# Substitutions in a helical minibinder against a DNA starvation/stationary phase protection protein

The starting design was a 66-residue minibinder that laid two helices against a largely helical surface of the DNA starvation/stationary phase protection protein from a Planctomycetota bacterium. Every structure and binding outcome described here came from prediction, not measurement.

Target sequence: MRQQPLDQDLAALLADYQVLYMKLRGYHWTVTGPLFFGLHAKFEELYDEAAEKVDALAERLAARGARPPVTLREQLALARLKEDAGQPSANDMVRNVATDLETLNVSLRALEQAATRAGDAATQNLVQGYADGQEKTIWMLRAFLHG

Starting binder sequence: NSSSAEAAEIRAAIAQLQRFARFLERELARLRASGGGNEEDIEEIERFLAFVRREIRMLQRKLAQL

The predicted pose of the binder on its target:
């Protein structure tokens, strides 16, 4: 097959970050209660980071000679993360984000190993950096929930 | 009434933020005790702790005005 396994994984990651981006934007718009000011700002910080990752993954695909998924329909079909049509509480929003970042980190670590085996240092470095940064974010979000 | 429910929510949020602040204080103590090479992590935790403490004070002020 002409399609490369790394390109499929990169495209799925791009799509996952797009779903996470929209979820975080939805939480930013809808969060209420006494934790509003901190969480409203934190969700925006996180969706800005997700948007940057979508762009970087698309550019990595292009640099590898692959076409990134460019429509929402394509991205929804590829994404493994689920949209949230519900009305979670402020703390449930945080829990959902932490869970999604954990799911992404499993995928990022797997892709890191696959990129290393393929000799693709640029992909390996990119996804390693994302996973390392997200470990810290997950740790902080879980501590916020549990102390 | 709505004011009483709001106060209960604010108290719960303050308690959650206070637990989180104590967690951050413990982490800061751990990083300071481990020696050099942690300055960036220490500064980041200090900034986040300052933010959390400010949120607690703001909520305490709001609670006092209910």
């Amino acid at each position: 097959m002409r399609q490369q396994p790394l390109d499929q994984d990169l495209a799925a990651l791009l799509a996952d970050y797009q779903v996470l981006y929209m979820k975080l934007r939805g939480y930013h718009w809808t969060v209420t209660g006494p934790l509003f000011f901190g969480l409203h700002a934190k969700f925006e910080e996180l969706y800005d980071e997700a948007a940057e990752k979508v762009d970087a993954l698309a550019e990595r695909l292009a640099a590898r000679g692959a076409r990134p998924p460019v429509t929402l329909r394509e991205q929804l079909a590829l994404a493994r993360l689920k949209e949230d049509a519900g009305q979670p509480s402020a703390n449930d929003m945080v829990r959902n984000v932490a869970t999604d970042l954990e799911t992404l980190n499993v995928s990022l670590r797997a892709l890191e190993q696959a990129a290393t085996r393929a000799g693709d240092a640029a992909t390996q470095n990119l996804v390693q950096g994302y996973a390392d940064g997200q470990e810290k974010t997950i740790w902080m979000l879980r501590a916020f929930l549990h102390g | 009434n709505s004011s009483s429910a709001e106060a209960a929510e604010i108290r719960a949020a303050i308690a959650q933020l206070q637990r989180f602040a104590r967690f951050l204080e413990r982490e800061l103590a751990r990083l300071r005790a481990s020696g050099g090479g942690n300055e960036e992590d220490i500064e980041e935790i200090e900034r986040f702790l300052a933010f959390v403490r400010r949120e607690i004070r703001m909520l305490q002020r709001k609670l006092a005005q209910l």

On binder helix 1, E9, A13 and L17 covered target P34 and L35, while Q16 hydrogen-bonded to target N91 and the backbone of F144. Further along, binder F20, F23, L24 and E27 met a nonpolar patch formed by target W139, M140, A143 and F144.

On helix 2, binder D41 and E44 formed salt bridges with target K136, and binder I45 and F48 rested on target M140. Binder F51, M58 and L59 touched target G38, F37 and P34, respectively. Each trial altered the best design so far, the incumbent, and was judged against it. All substitutions were in the binder.

## 1. F48W

F48W left predicted binding unchanged. Tryptophan kept the phenylalanine's contact with target M140 and also reached target K42, while binder F20 picked up M140. The added contact brought no clear benefit, and the starting design remained the incumbent.

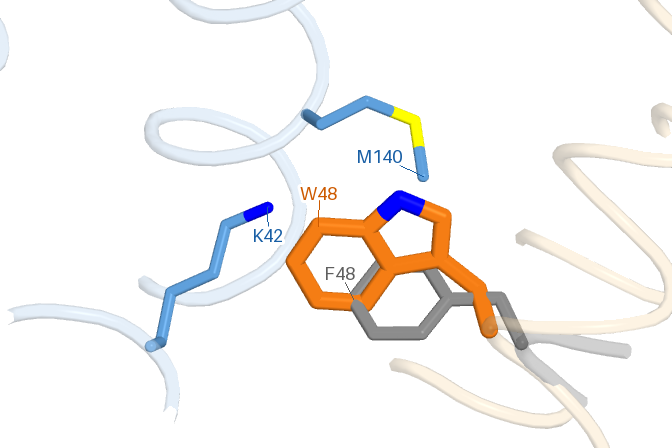
F48W beside target K42 and M140, with the old side chain in gray, the new one in orange and target residues in blue. The close-ups each come from a single predicted structure, whose polar contacts are dashed; only those that persist from model to model count as bonds in the text.

## 2. F23L

With F23L, predicted affinity was lower. Leucine still touched target W139 and A143 and added G147. Elsewhere, binder L24 gained target W139, and binder I45 lost target M140. An aromatic ring may fit against the target tryptophan better than a branched side chain, and F23 was retained.

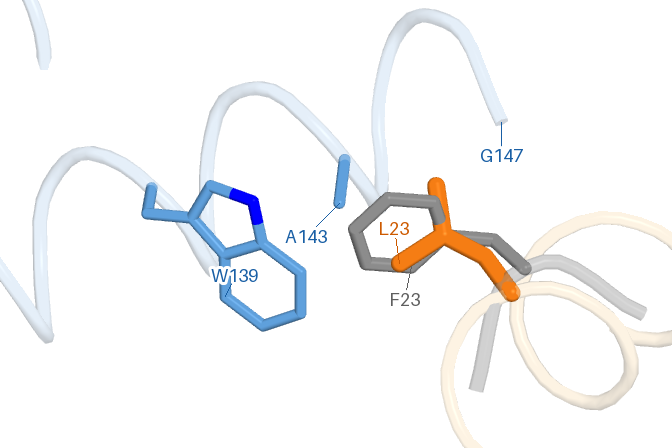
F23L with target W139, A143 and G147.

## 3. Q16E

Q16E greatly reduced predicted binding. Glutamine had hydrogen-bonded to target N91 and the F144 backbone, whereas the variant could not be placed reliably on the target. Glutamate has a similar shape but lacks the amide's hydrogen-bond donor, so it probably left a charge poorly satisfied at the interface. The substitution was dropped.

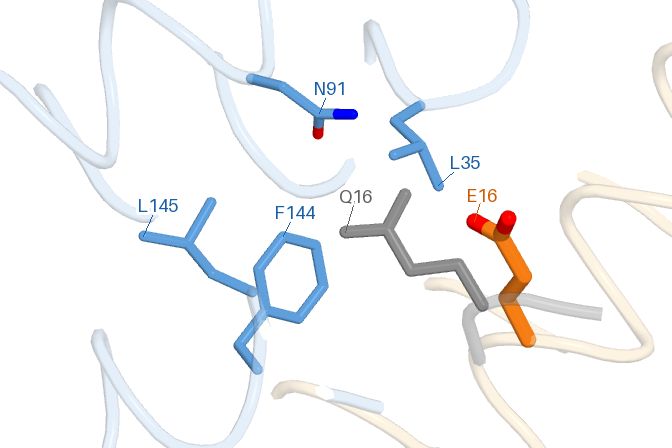
Q16E with target L35, N91, F144 and L145.

## 4. F48W/K62Q

Predicted binding was unchanged by F48W/K62Q. Binder W48 again added target K42 to the existing M140 contact, and neither lysine nor glutamine at binder position 62 engaged the target consistently. The result matched that of F48W alone, and the incumbent stood.

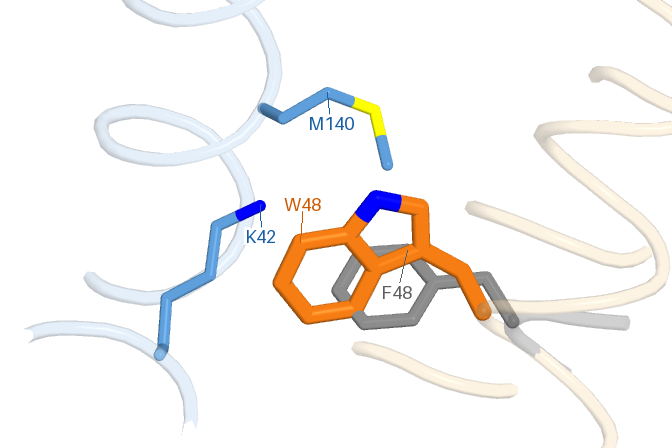
F48W with target K42 and M140.

## 5. L24F/E44L

L24F/E44L gave much lower predicted affinity. Binder L24 had lain against target M140, and binder E44 had paired with target K136, but no dependable bound arrangement emerged for the variant. Crowding by the larger ring or loss of the salt bridge could have contributed, although the effects were not separated. Neither substitution was kept.

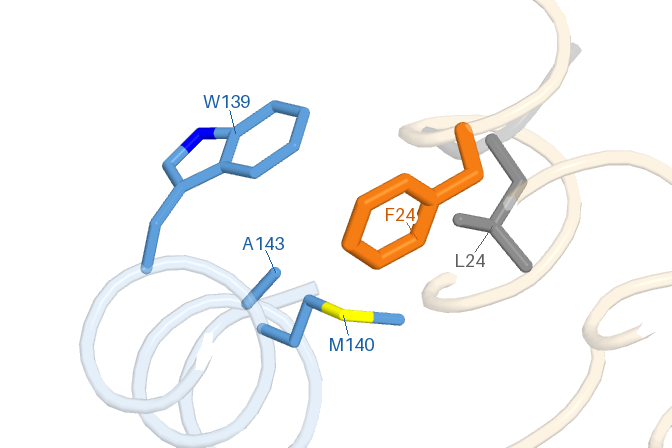
L24F with target W139, M140 and A143.

## 6. F20R/F48L

Predicted binding was sharply reduced for F20R/F48L. The original phenylalanines had covered target A143 and F144 (binder F20) and target M140 (binder F48), and the variant's position on the target was uncertain. Introducing a charge at this nonpolar patch while shrinking another hydrophobic side chain plausibly disrupted packing. The pair was discarded, with neither change individually implicated.

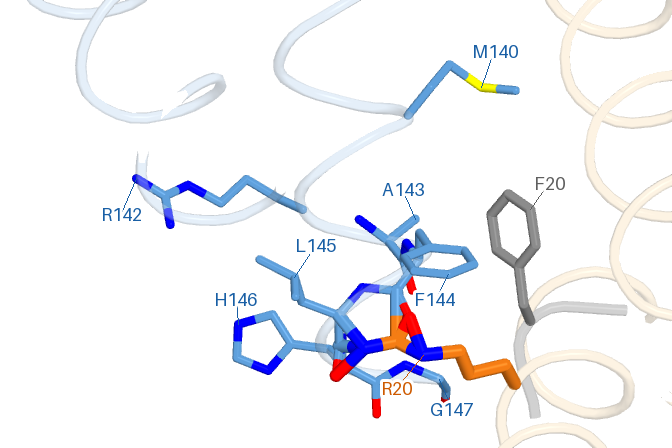
F20R with target M140 and the stretch from R142 to G147.

## 7. F48W/F51L

F48W/F51L improved predicted binding. Binder W48 contacted target K42 as well as M140, and position 51 moved from target G38 to F37. New contacts joined binder R54 to target F37 and binder E55 to target L35, and binder E44 formed a salt bridge with target K42. Binder Q16 and I45 lost their packing against target F144 and M140, respectively.

Because F48W alone had been neutral, the gain appeared to require F51L, possibly in cooperation with the tryptophan. The smaller leucine may have let helix 2 settle more favorably around target F37. This variant became the incumbent.

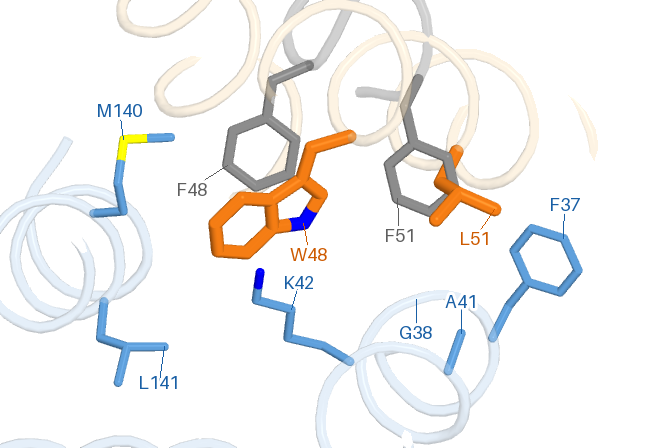
F48W/F51L with target F37, G38, A41, K42, M140 and L141.

## 8. E44K

Predicted affinity was higher with E44K. The glutamate had paired with target K42 but also sat close to the like charge of target E45. Lysine bridged to target E49 instead, and binder R47 gained a salt bridge with target E45. Binder I45 also regained target M140, and binder L51 reached target A41.

The charge reversal probably suited this acidic stretch of the target by replacing repulsion with attraction. E44K was carried forward together with F48W/F51L.

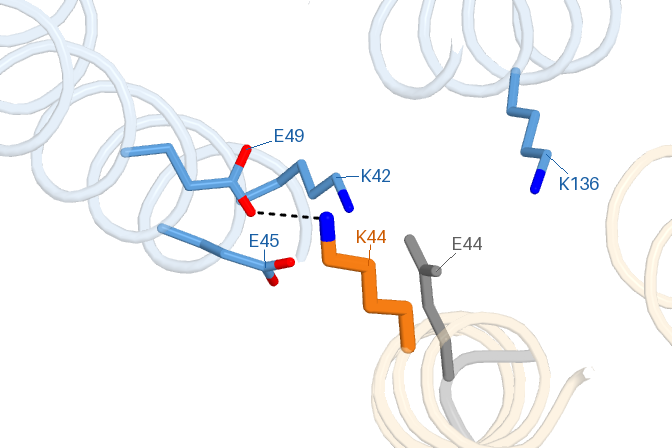
E44K with target K42, E45, E49 and K136.

## 9. L17I/R54H

L17I/R54H made no appreciable difference to predicted binding. Binder position 17 exchanged target L35 for F144, one hydrophobic partner for another, and histidine at binder position 54 preserved the arginine's contact with target F37. The pair was tolerated but not adopted.

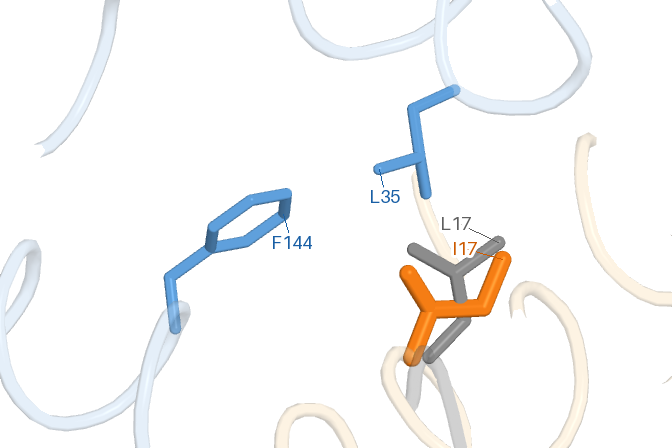
L17I with target L35 and F144.

## 10. E55H

After E55H, predicted binding was unchanged. Both side chains lay against target L35 and F37, and histidine also touched G38. The backbone hydrogen bonds shifted from target F37 and G38 to P34 and G38. Binder L51 gained target G38, while binder E9 lost target P34 and binder K44 lost its bridge to target E49. Either these changes offset one another or the lost contacts mattered little, and E55 stayed.

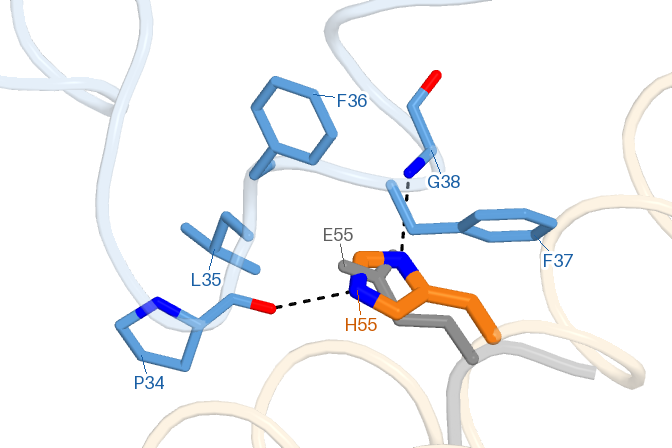
E55H with target P34, L35, F36, F37 and G38.

## 11. L17I/K44M

For L17I/K44M, predicted affinity was much lower. Binder I17 kept the contact with target L35, but binder M44 gave up the salt bridge to target E49 and lay against target K136 and M140. Binder I45 lost target M140 as binder L24 gained it, and binder L51 lost target F37 and A41.

L17I had been tolerated in trial 9, making K44M the likelier cause, although it was not tested alone. Methionine may have drawn helix 2 out of its favorable position. The incumbent was retained.

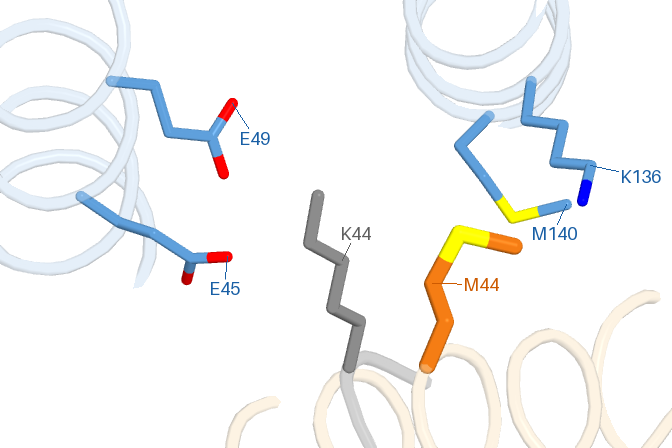
K44M with target E45, E49, K136 and M140.

## 12. F20Y/I45T

F20Y/I45T reduced predicted binding. Tyrosine preserved the contacts with target A143 and F144, whereas threonine lost the isoleucine's hold on target M140. Binder W48 gained target G38, but the salt bridges from binder K44 and R47 disappeared, as did the packing of binder D41 against target K136. The losses clustered around position 45, suggesting that the smaller, more polar threonine was unfavorable, though a cost from tyrosine could not be excluded. Both were set aside.

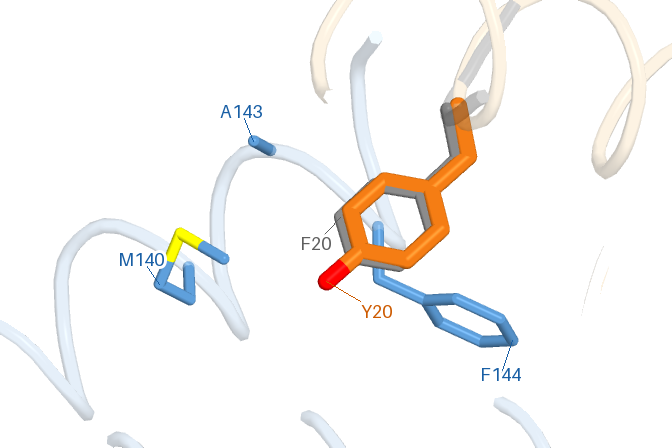
F20Y with target M140, A143 and F144.

## 13. L51F

The reversion L51F lowered predicted affinity. Phenylalanine touched target F37 and A41 just as leucine had, so the contacts did not explain the difference. As a single substitution, however, it supported a contribution from leucine to the gain in trial 7. L51 was kept.

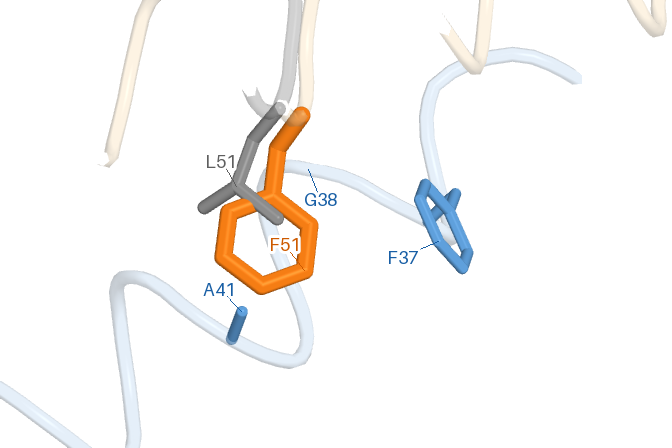
L51F with target F37, G38 and A41.

## 14. R19H/L51R

Predicted binding was reduced with R19H/L51R. Binder R19 had only grazed target H146 and G147, and histidine settled against G147. Binder R51 kept target A41 and formed a salt bridge with target E45, but lost F37. The new ion pair may have been a poor exchange for nonpolar contact, although R19H could also have contributed. The incumbent stood.

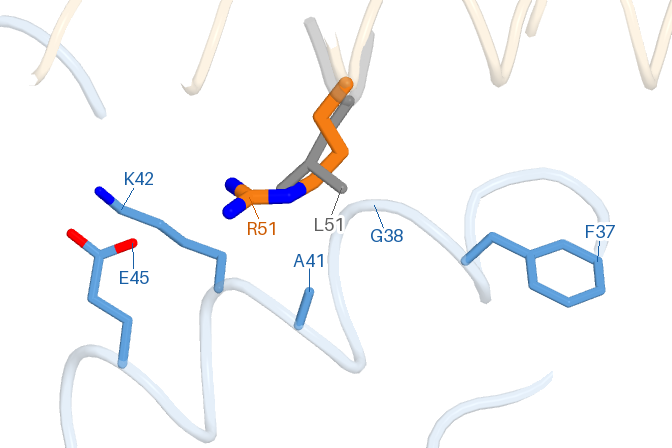
L51R with target F37, G38, A41, K42 and E45.

## 15. A13S

A13S yielded about the same predicted affinity. Serine sat against target P34 and L35 as alanine had, suggesting that the site could accommodate a small hydroxyl group. The substitution was not carried forward.

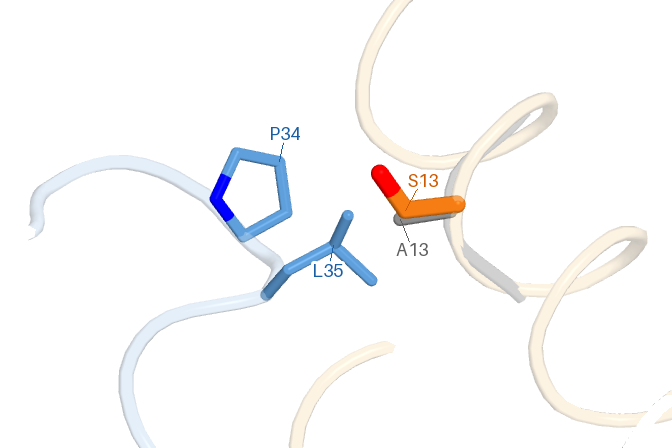
A13S with target P34 and L35.

## 16. A13V/L51A

With A13V/L51A, predicted binding was greatly reduced. Valine maintained contact with target P34 and L35, but alanine at binder position 51 lost target F37 and A41 and only brushed G38. Binder R54 and D41 also lost their packing against target F37 and K136, respectively. Alanine was probably too short to fill the leucine's place, although the extra bulk of valine may have added a cost. Neither was adopted.

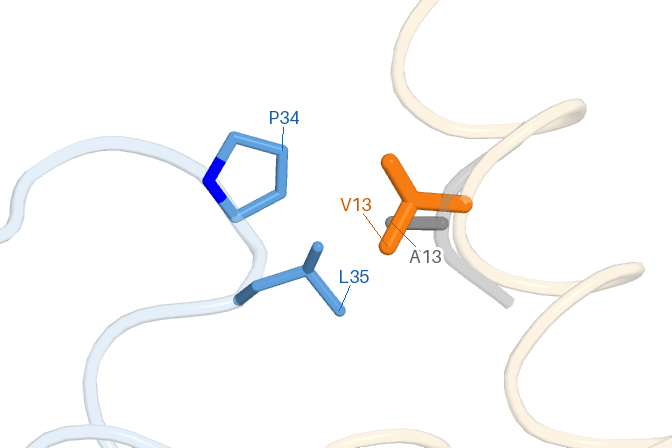
A13V with target P34 and L35.

## Final design and target preferences

The best design was the incumbent from trial 8, carrying E44K/F48W/F51L. Its predicted affinity was much higher than that of the starting design, and its interface was modelled with confidence.

Final binder sequence: NSSSAEAAEIRAAIAQLQRFARFLERELARLRASGGGNEEDIEKIERWLALVRREIRMLQRKLAQL

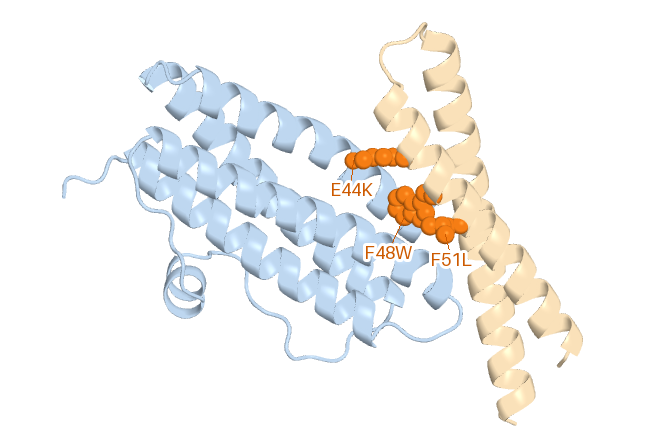
The final complex, with the target in pale blue, the binder in pale orange and the side chains that differ from the start as orange spheres.

On binder helix 1, the predictions favored glutamine at position 16 for hydrogen bonds to target N91 and the F144 backbone, and phenylalanines at 20 and 23 over the nonpolar patch around target W139, A143 and F144. A small residue, alanine or serine, suited binder position 13 beside target P34 and L35.

On binder helix 2, they favored positive charges at 44 and 47 facing target E49 and E45, and hydrophobic side chains at 45 and 48 over target M140, although tryptophan at 48 gave no gain alone. At binder position 51, medium-sized, aliphatic leucine fitted best against target F37 and A41.

The predictions argued most directly against glutamate at binder positions 16 and 44, leucine at 23 and phenylalanine at 51. On the less certain evidence of paired substitutions, they also disfavored arginine at 20, added bulk at 24, nonpolar residues at 44, threonine at 45, and alanine or arginine at 51.